# A nanobody against Sex-regulated protein janus-B

The target was Sex-regulated protein janus-B from the obscura group of fruit flies, possibly a single domain of it. Its binding site combined a helical face, bearing both charged and aromatic side chains, with neighbouring strands and loops.

Target sequence: MKILNYFSSIGQCAKPILRTYTSPAADLLKLPRVDIKEGKLRYLLLSVYIHGETKHARTVVRGWNTDSHDDIYYKNVRAMEKLGLCTKCLGGGKMDNDESARKIKIHGSCKTFGAANHHKTKEILLSSSKYKNFNITVKK

Starting nanobody: QVQLVESGGGLVQAEGSLRLSCLVSGDVFTSGIGGWYRQAPGKQREFVARIFSKGRTNYADSVRGRFTISKDNSKKTLYLQMGSLQPEDTAVYYCRLERRGDYWGQGTQVTVSS

Predicted structure:
């Protein structure tokens, strides 16, 4: 087992808590299904799996305010590769995430990967504790 | 149809250099994300390097500083320049292209002898 410089990719290099290394399968199960910011954002729908073992893939939603969907892919794929996990992008889009009104509007597409299945994205959001009571709409 | 064909593999002495090429057929190359992966016998395939359509790159820690990924849009070719090669770099190397689809080459063998 090896302690890697995992922390440097997320900008918390001086964090005092040492991370115990687990198997890639355990790390896959611990991934948050949803990690999005508030406001107007770009998002990707990502399939994460162990290289060569797609049977245990986990679909996750990731997004924030940025000028390019490639930024979201870059940061997430680097994080997953450090855990020994492979990533396949299932498409993307945009969201208006108004947390004070508990409303999310999902729309649009990603130039690189095409449009995500926004209804799948809505399904995943509604399965999360944070967004389960939100009014989530998909716009064509 | 999108096809990826690797070339440039072979036998090289430790501390040597080798340049891999991946020729991509089809119209998806310029806007796609290019990558190289490798798999040694008995091990899982692992990430080596990635280049985004606008040129941003990232590397596995084990190859950073020794390997360089690049692309030539006019030739629809993805490259991996490998320097300071060690026996631990011995593997089958695969190119990958990601866009709307996820495309893999058949692989090219790199063997680094001591």
């Amino acid at each position: 087992m090896k302690i890697l410089n995992y922390f440097s990719s997320i900008g918390q290099c001086a964090k005092p808590i040492l991370r115990t290394y687990t198997s890639p399968a355990a790390d896959l199960l611990k991934l948050p299904r949803v990690d999005i910011k508030e406001g107007k954002l770009r998002y990707l729908l990502l399939s994460v799996y162990i290289h060569g073992e797609t049977k245990h893939a986990r679909t996750v939603v990731r997004g924030w305010n940025t000028d390019s969907h490639d930024d979201i892919y870059y940061k997430n794929v680097r994080a997953m590769e450090k855990l020994g996990l492979c990533t396949k992008c299932l498409g993307g889009g945009k969201m208006d995430n108004d947390e004070s009104a508990r409303k999310i509007k999902i729309h649009g597409s990603c130039k690189t990967f095409g449009a995500a299945n926004h209804h799948k994205t809505k399904e995943i959001l509604l399965s999360s504790s944070k967004y389960k009571n939100f009014n989530i709409t998909v716009k064509k | 149809q999108v096809q990826l064909v690797e070339s440039g593999g072979g036998l090289v002495q430790a501390e040597g250099s080798l340049r891999l090429s991946c020729l991509v057929s089809g119209d998806v190359f310029t806007s796609g994300i290019g990558g190289w992966y490798r798999q040694a016998p008995g091990k899982q395939r692992e990430f080596v390097a990635r280049i985004f359509s606008k040129g941003r790159t990232n590397y596995a820690d084990s190859v950073r500083g020794r390997f360089t990924i690049s692309k030539d849009n006019s030739k629809k070719t993805l490259y991996l320049q490998m320097g300071s090669l060690q026996p631990e770099d011995t593997a089958v190397y695969y190119c990958r292209l990601e866009r709307r689809g996820d495309y893999w080459g058949q692989g090219t063998q790199v063997t680094v002898s001591s």

Nothing was measured in the laboratory: all structures and outcomes were computed predictions. Residues are numbered sequentially along each chain, not by an antibody scheme.

Initially, the nanobody's CDR2 lay along the target's helical face from Asp70 to Glu81. CDR1 and CDR3 met the target's Tyr73 and the loop around Thr112, and CDR3 also reached the strand at Thr87. Each trial altered the current lead, beginning with this design, and was compared with it.

## Trial 1: I33L

In CDR1, Ile33 rested against the target's Tyr73, Thr112 and Phe113. Per the model, I33L probably lowered affinity, and it was set aside. Leucine kept the aromatic contacts but lost Thr112, suggesting that side-chain shape mattered here as well as hydrophobicity.

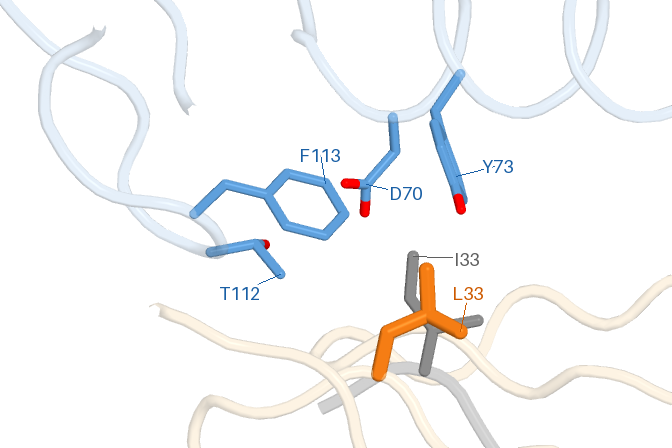
I33L beside target Asp70, Tyr73, Thr112 and Phe113, with the old side chain gray, the new one orange and target residues blue. Here and below, any dashes link polar atoms that lie close in one sampled model; a bond that most other predictions lack is treated as absent in the text.

## Trial 2: I33V/R96S

Ile33 was replaced together with CDR3's Arg96, which hydrogen-bonded to the backbone of target Thr87. The variant was predicted to bind worse and was dropped. Val33 touched only target Phe113, Ser96 made no lasting contact, and the nanobody moved. Serine was probably too short to reach the strand, though either replacement could have contributed.

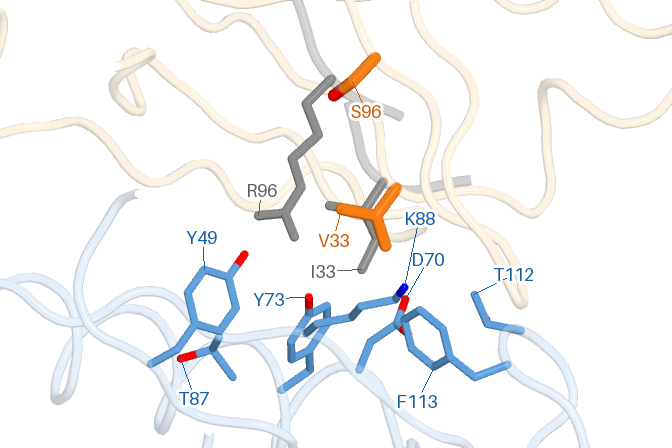
I33V/R96S with target Tyr73, Thr87, Thr112 and Phe113.

## Trial 3: R56E/N58S

In CDR2, Arg56 formed a salt bridge with target Asp71 and leaned on Tyr74, while Asn58 touched target Tyr74 and Arg78. The double change sharply decreased predicted affinity and was discarded. Glu56 put a negative charge beside target Asp71, and Ser58 lost Arg78. Repulsion was a plausible cause, but it was not tested alone.

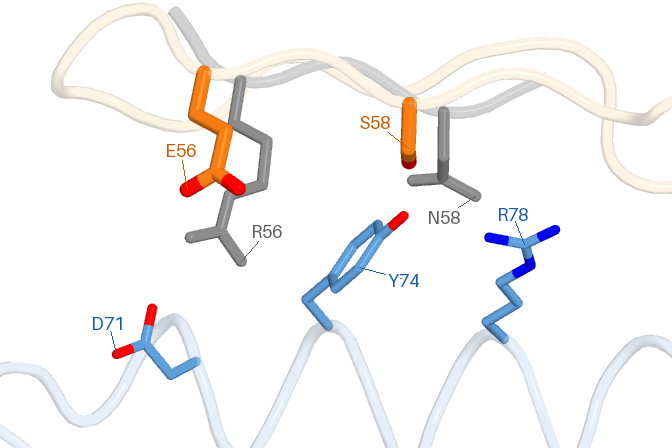
R56E/N58S with target Asp71, Tyr74 and Arg78.

## Trial 4: N58Y

Asn58, between target Tyr74 and Arg78, was next replaced alone. The predicted binding outlook was positive, and N58Y became the current lead. Tyrosine lay against target Arg78, whose flat, charged group suits an aromatic partner. The binder's Ser53 and Glu98 gained hydrogen bonds to target Asp70 and the Cys89 backbone, respectively, while its Arg50 lost a salt bridge to target Glu81. The benefit may therefore have come partly from a resettled interface.

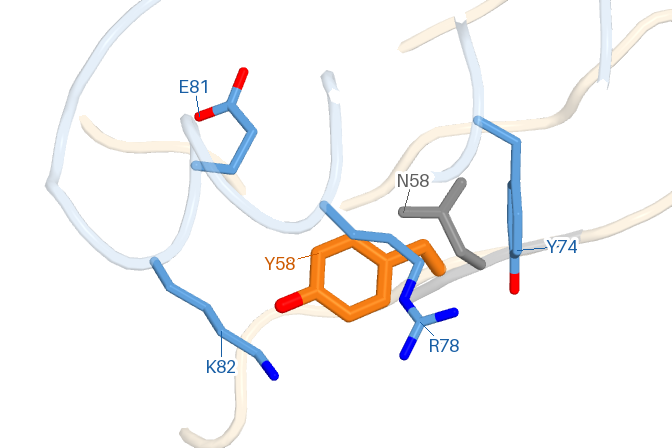
N58Y with target Tyr74, Arg78, Glu81 and Lys82.

## Trial 5: S31D/S53T

CDR1's Ser31 grazed target Thr112, and CDR2's Ser53 hydrogen-bonded to target Asp70. According to the model, S31D/S53T probably raised affinity, and both replacements were carried forward. Asp31 only brushed target Lys111 and Thr112, but Thr53 bonded to Asp70 through both backbone and side chain. New salt bridges joined the binder's Lys54 to target Asp71 and its Arg56 to target Asp70. Branched threonine may have steadied CDR2, although its share was not isolated.

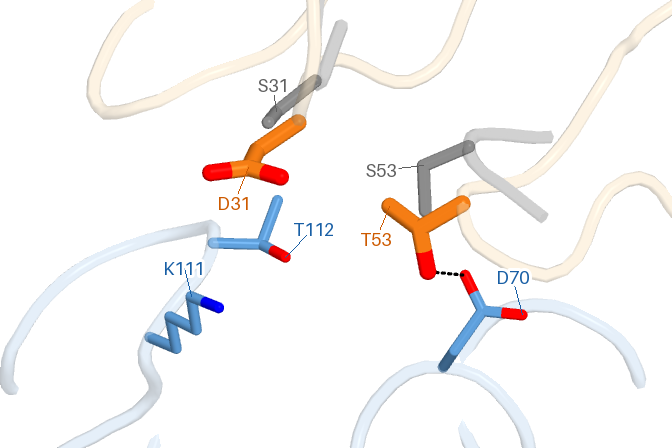
S31D/S53T with target Asp70, Lys111 and Thr112.

## Trial 6: T53R/E98G

Thr53 held target Asp70, while CDR3's Glu98 hydrogen-bonded to target Tyr73 and the Cys89 backbone. This variant was expected to bind far worse and was rejected. Neither new residue kept a stable contact, the nanobody shifted, and the newly gained salt bridges disappeared. Glycine had no side chain to offer, and arginine, despite complementing aspartate in charge, may have been too long.

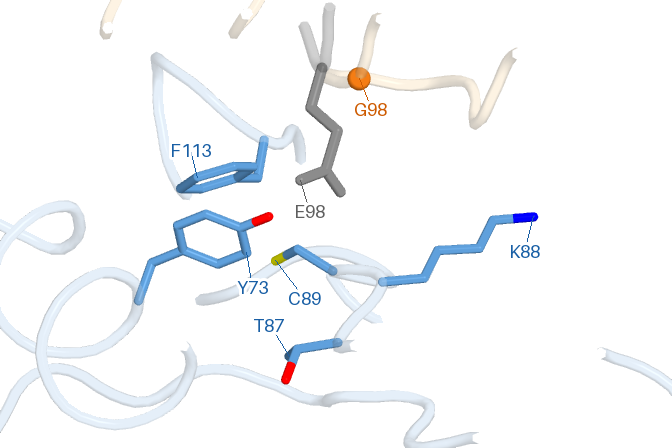
E98G with target Tyr73, Thr87, Lys88, Cys89 and Phe113.

## Trial 7: R56Y/R100T

Arg56 bridged target Asp70 and Asp71. CDR3's Arg100 paired backbone to backbone with target Thr112 and lay against Phe113. Replacing both greatly reduced computed affinity, so the current lead stood. Tyr56 kept target Tyr74 and hydrogen-bonded to Asp71, but offered no charge. Thr100 lost the backbone bond and scarcely reached target Phe113. Either loss could have been responsible.

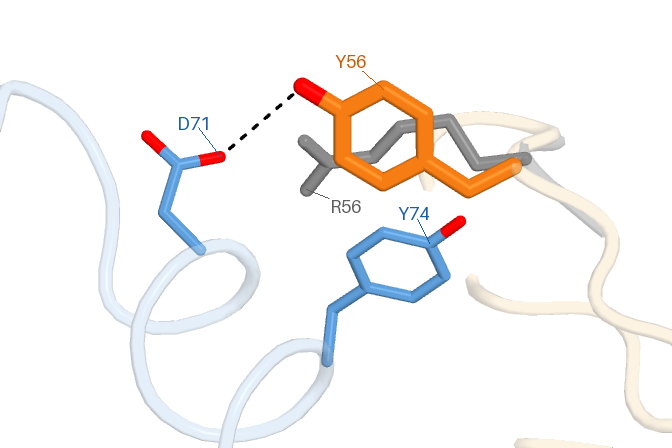
R56Y with target Asp71 and Tyr74, the old binder superimposed on the new pose.

## Trial 8: D31E/I33V

Asp31 skimmed target Lys111 and Thr112, and Ile33 now touched target Tyr73 and Phe113. The modelled outlook was favorable, and D31E/I33V became the current lead. Glu31 settled against target Lys111 and made a backbone hydrogen bond to Thr112, while Val33 preserved both aromatic contacts. Glutamate's extra reach probably helped, though neither replacement was tried alone.

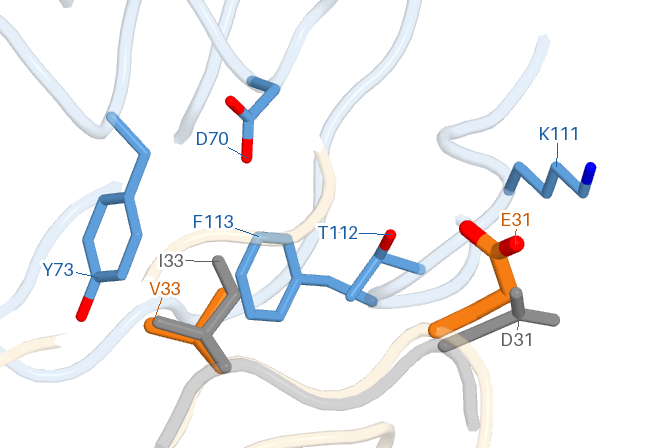
D31E/I33V with target Tyr73, Lys111, Thr112 and Phe113.

## Trial 9: Y58K/R99Y

Tyr58 lay against target Arg78, and CDR3's Arg99 against target Thr112. Per the model, Y58K/R99Y probably lowered affinity severely, and it was abandoned. No reliable binding arrangement emerged, so contacts could not explain the result. Lysine might have been repelled by target Arg78, but that remained conjecture.

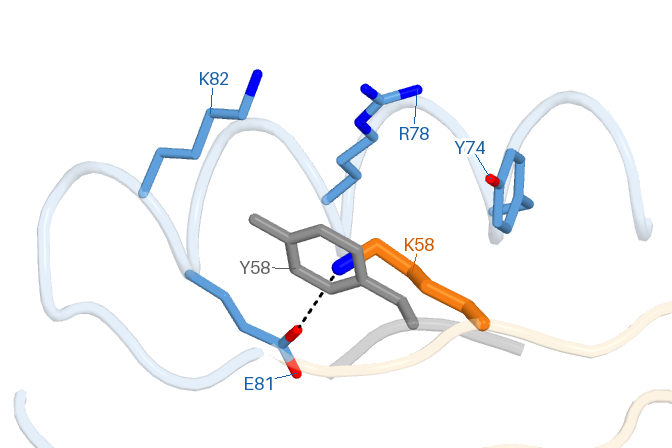
Y58K with target Tyr74, Arg78, Glu81 and Lys82.

## Trial 10: Y58N

Tyr58, the partner of target Arg78, was returned to asparagine. The variant was predicted to bind much worse and was dropped. Asn58 touched target Tyr74 and Arg78, and the binder's Arg50 regained target Glu81, but distant Glu31 lost its hold on target Lys111 and Thr112. The ring apparently helped position the whole nanobody.

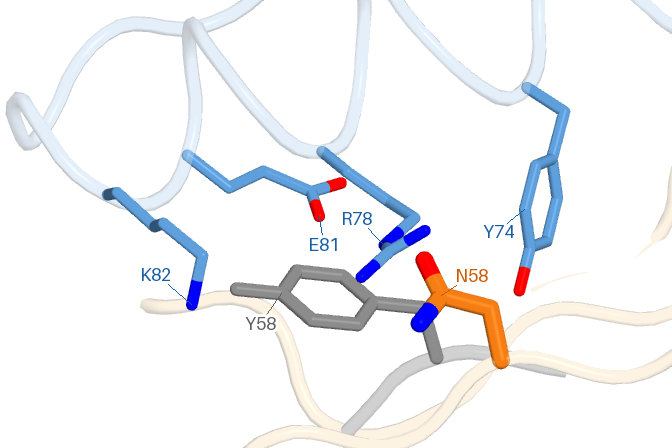
Y58N with target Tyr74, Arg78, Glu81 and Lys82.

## Trial 11: Y58E

The same tyrosine beside target Arg78 was exchanged for glutamate. This change greatly decreased predicted affinity, and tyrosine stayed. Glu58 did form a salt bridge with target Arg78, yet the binder's Glu31 again lost its contacts, and its Phe52 left target Val77. Opposite charge seemed a poor substitute for a broad aromatic surface.

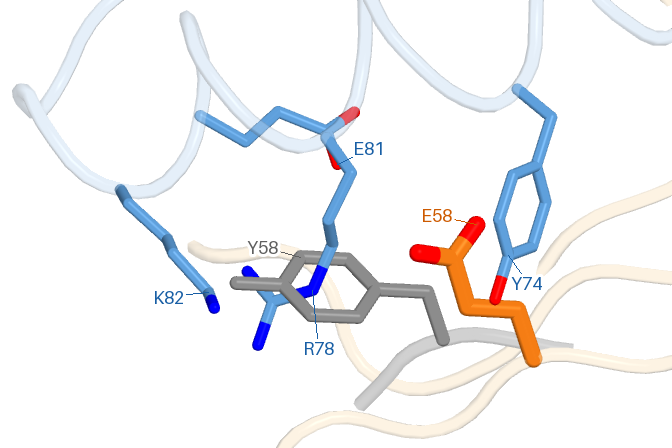
Y58E with target Tyr74, Arg78, Glu81 and Lys82.

## Trial 12: E31I/R96Y

Glu31 engaged target Lys111 and Thr112, and Arg96 bonded to the backbone of target Thr87. The computed outlook was strongly negative, and the pair was discarded. Neither new residue found a lasting partner, the nanobody moved, and its Arg100 lost the backbone bond to target Thr112. Both positions probably suited long, flexible polar side chains, though their effects were not separated.

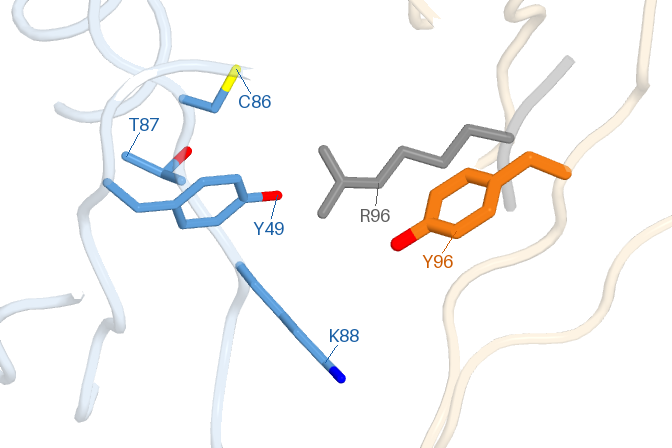
R96Y with target Tyr49, Cys86, Thr87 and Lys88.

## Trial 13: K54I/R99H

CDR2's Lys54 made a backbone hydrogen bond to target Asp70 and a salt bridge to Asp71, while Arg99 touched target Thr112. The model suggested much lower affinity for K54I/R99H, which was not kept. Ile54 merely grazed target Asp70. His99 gained a hydrogen bond to the target's Thr112 backbone, but the binder's Glu31 and Arg100 lost their bonds to that residue. Both the missing charge and the disturbed loop contacts were plausible causes.

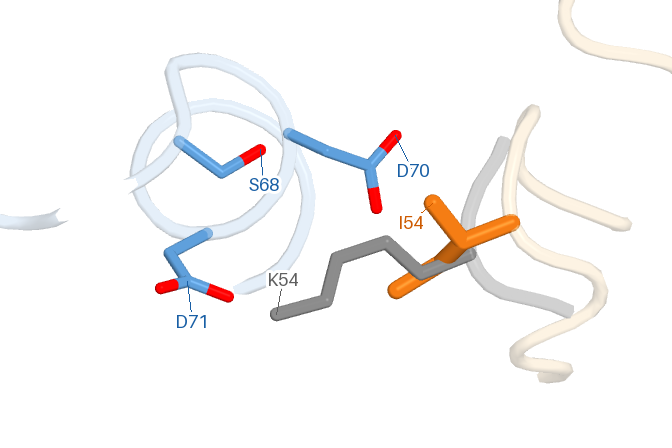
K54I with target Ser68, Asp70 and Asp71.

## Trial 14: D102L

CDR3's Asp102 sat against target Lys88. The D102L variant was expected to bind far worse and was rejected. Leucine made no persistent contact, and the binder's Arg96 lost its bond to target Thr87. Aspartate, compatible with the nearby positive charge, may have helped hold CDR3 against the strand.

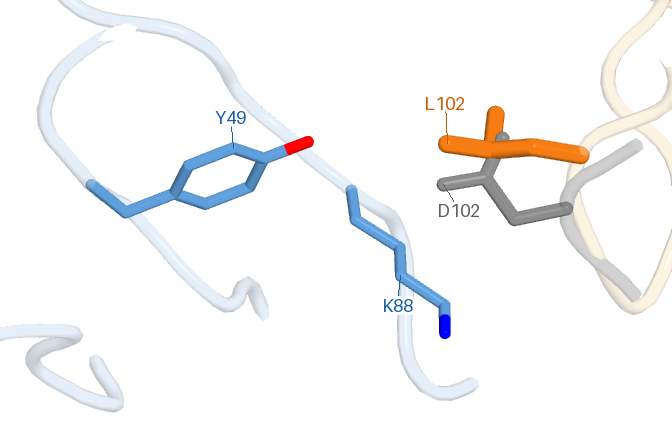
D102L with target Tyr49 and Lys88.

## Trial 15: R100K

Arg100 shared a backbone hydrogen bond with target Thr112 and touched Phe113. R100K left predicted affinity about unchanged, so arginine was retained. Lysine preserved both interactions and also reached target Gly114. Either long, basic side chain apparently served.

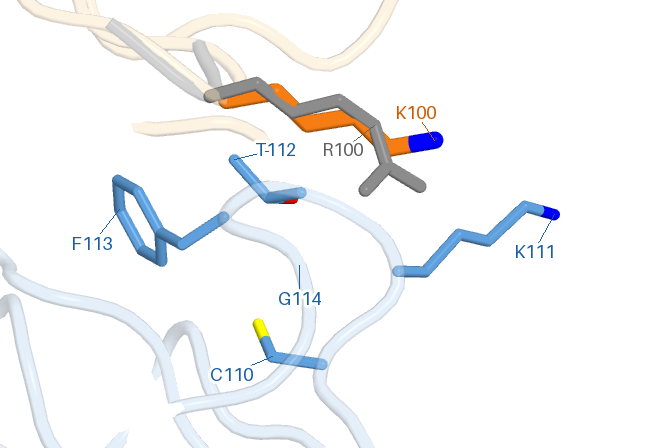
R100K with target Lys111, Thr112, Phe113 and Gly114.

## Trial 16: R50G/R56L

CDR2's Arg50 only brushed target Tyr73, Val77 and Thr87, whereas Arg56 bridged target Asp70 and Asp71 and touched Tyr74. The predicted outlook was very poor, and the current lead stood. The model found no dependable placement, leaving no contacts to interpret. Leucine could not have formed the salt bridges, and glycine may have loosened CDR2.

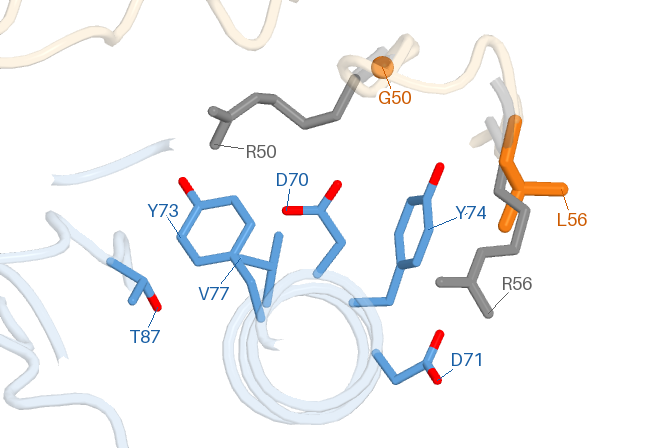
R50G/R56L with target Asp70, Asp71, Tyr73, Tyr74, Val77 and Thr87.

## The resulting design

The best design came from trial 8 and carried S31E/I33V/S53T/N58Y relative to the start. It was predicted to bind far better than the starting nanobody, with a confidently modelled interface.

Final nanobody: QVQLVESGGGLVQAEGSLRLSCLVSGDVFTEGVGGWYRQAPGKQREFVARIFTKGRTYYADSVRGRFTISKDNSKKTLYLQMGSLQPEDTAVYYCRLERRGDYWGQGTQVTVSS

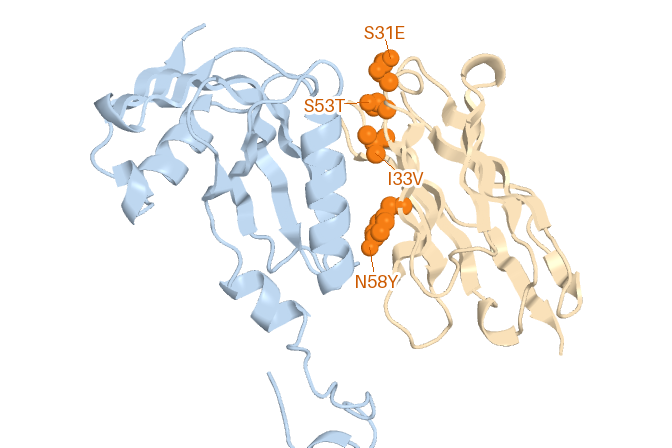
The final complex, with the target pale blue, the binder pale orange and side chains that differ from the start as orange spheres.

## What the target wanted from a binder

The predictions most clearly favored tyrosine at binder position 58, against target Arg78. They also favored Thr53 and the basic Lys54 and Arg56 facing target Asp70 and Asp71, with Phe52 covering target Tyr73, Tyr74 and Val77.

At the target's Lys111–Phe113 loop, the preferred binder combination was Glu31, a branched hydrophobic residue such as Val33, and arginine or lysine at 100. Along the target's Thr87–Cys89 strand, it was the charged trio Arg96, Glu98 and Asp102.

The predictions argued against leucine at binder positions 33 or 102, and asparagine or glutamate at 58. With less certainty, because the replacements came in pairs, they also disfavored removing positive charge at 54 or 56 and giving up the hydrogen bonds at 53, 96 and 98. An added salt bridge did not guarantee better predicted binding when contacts elsewhere were lost.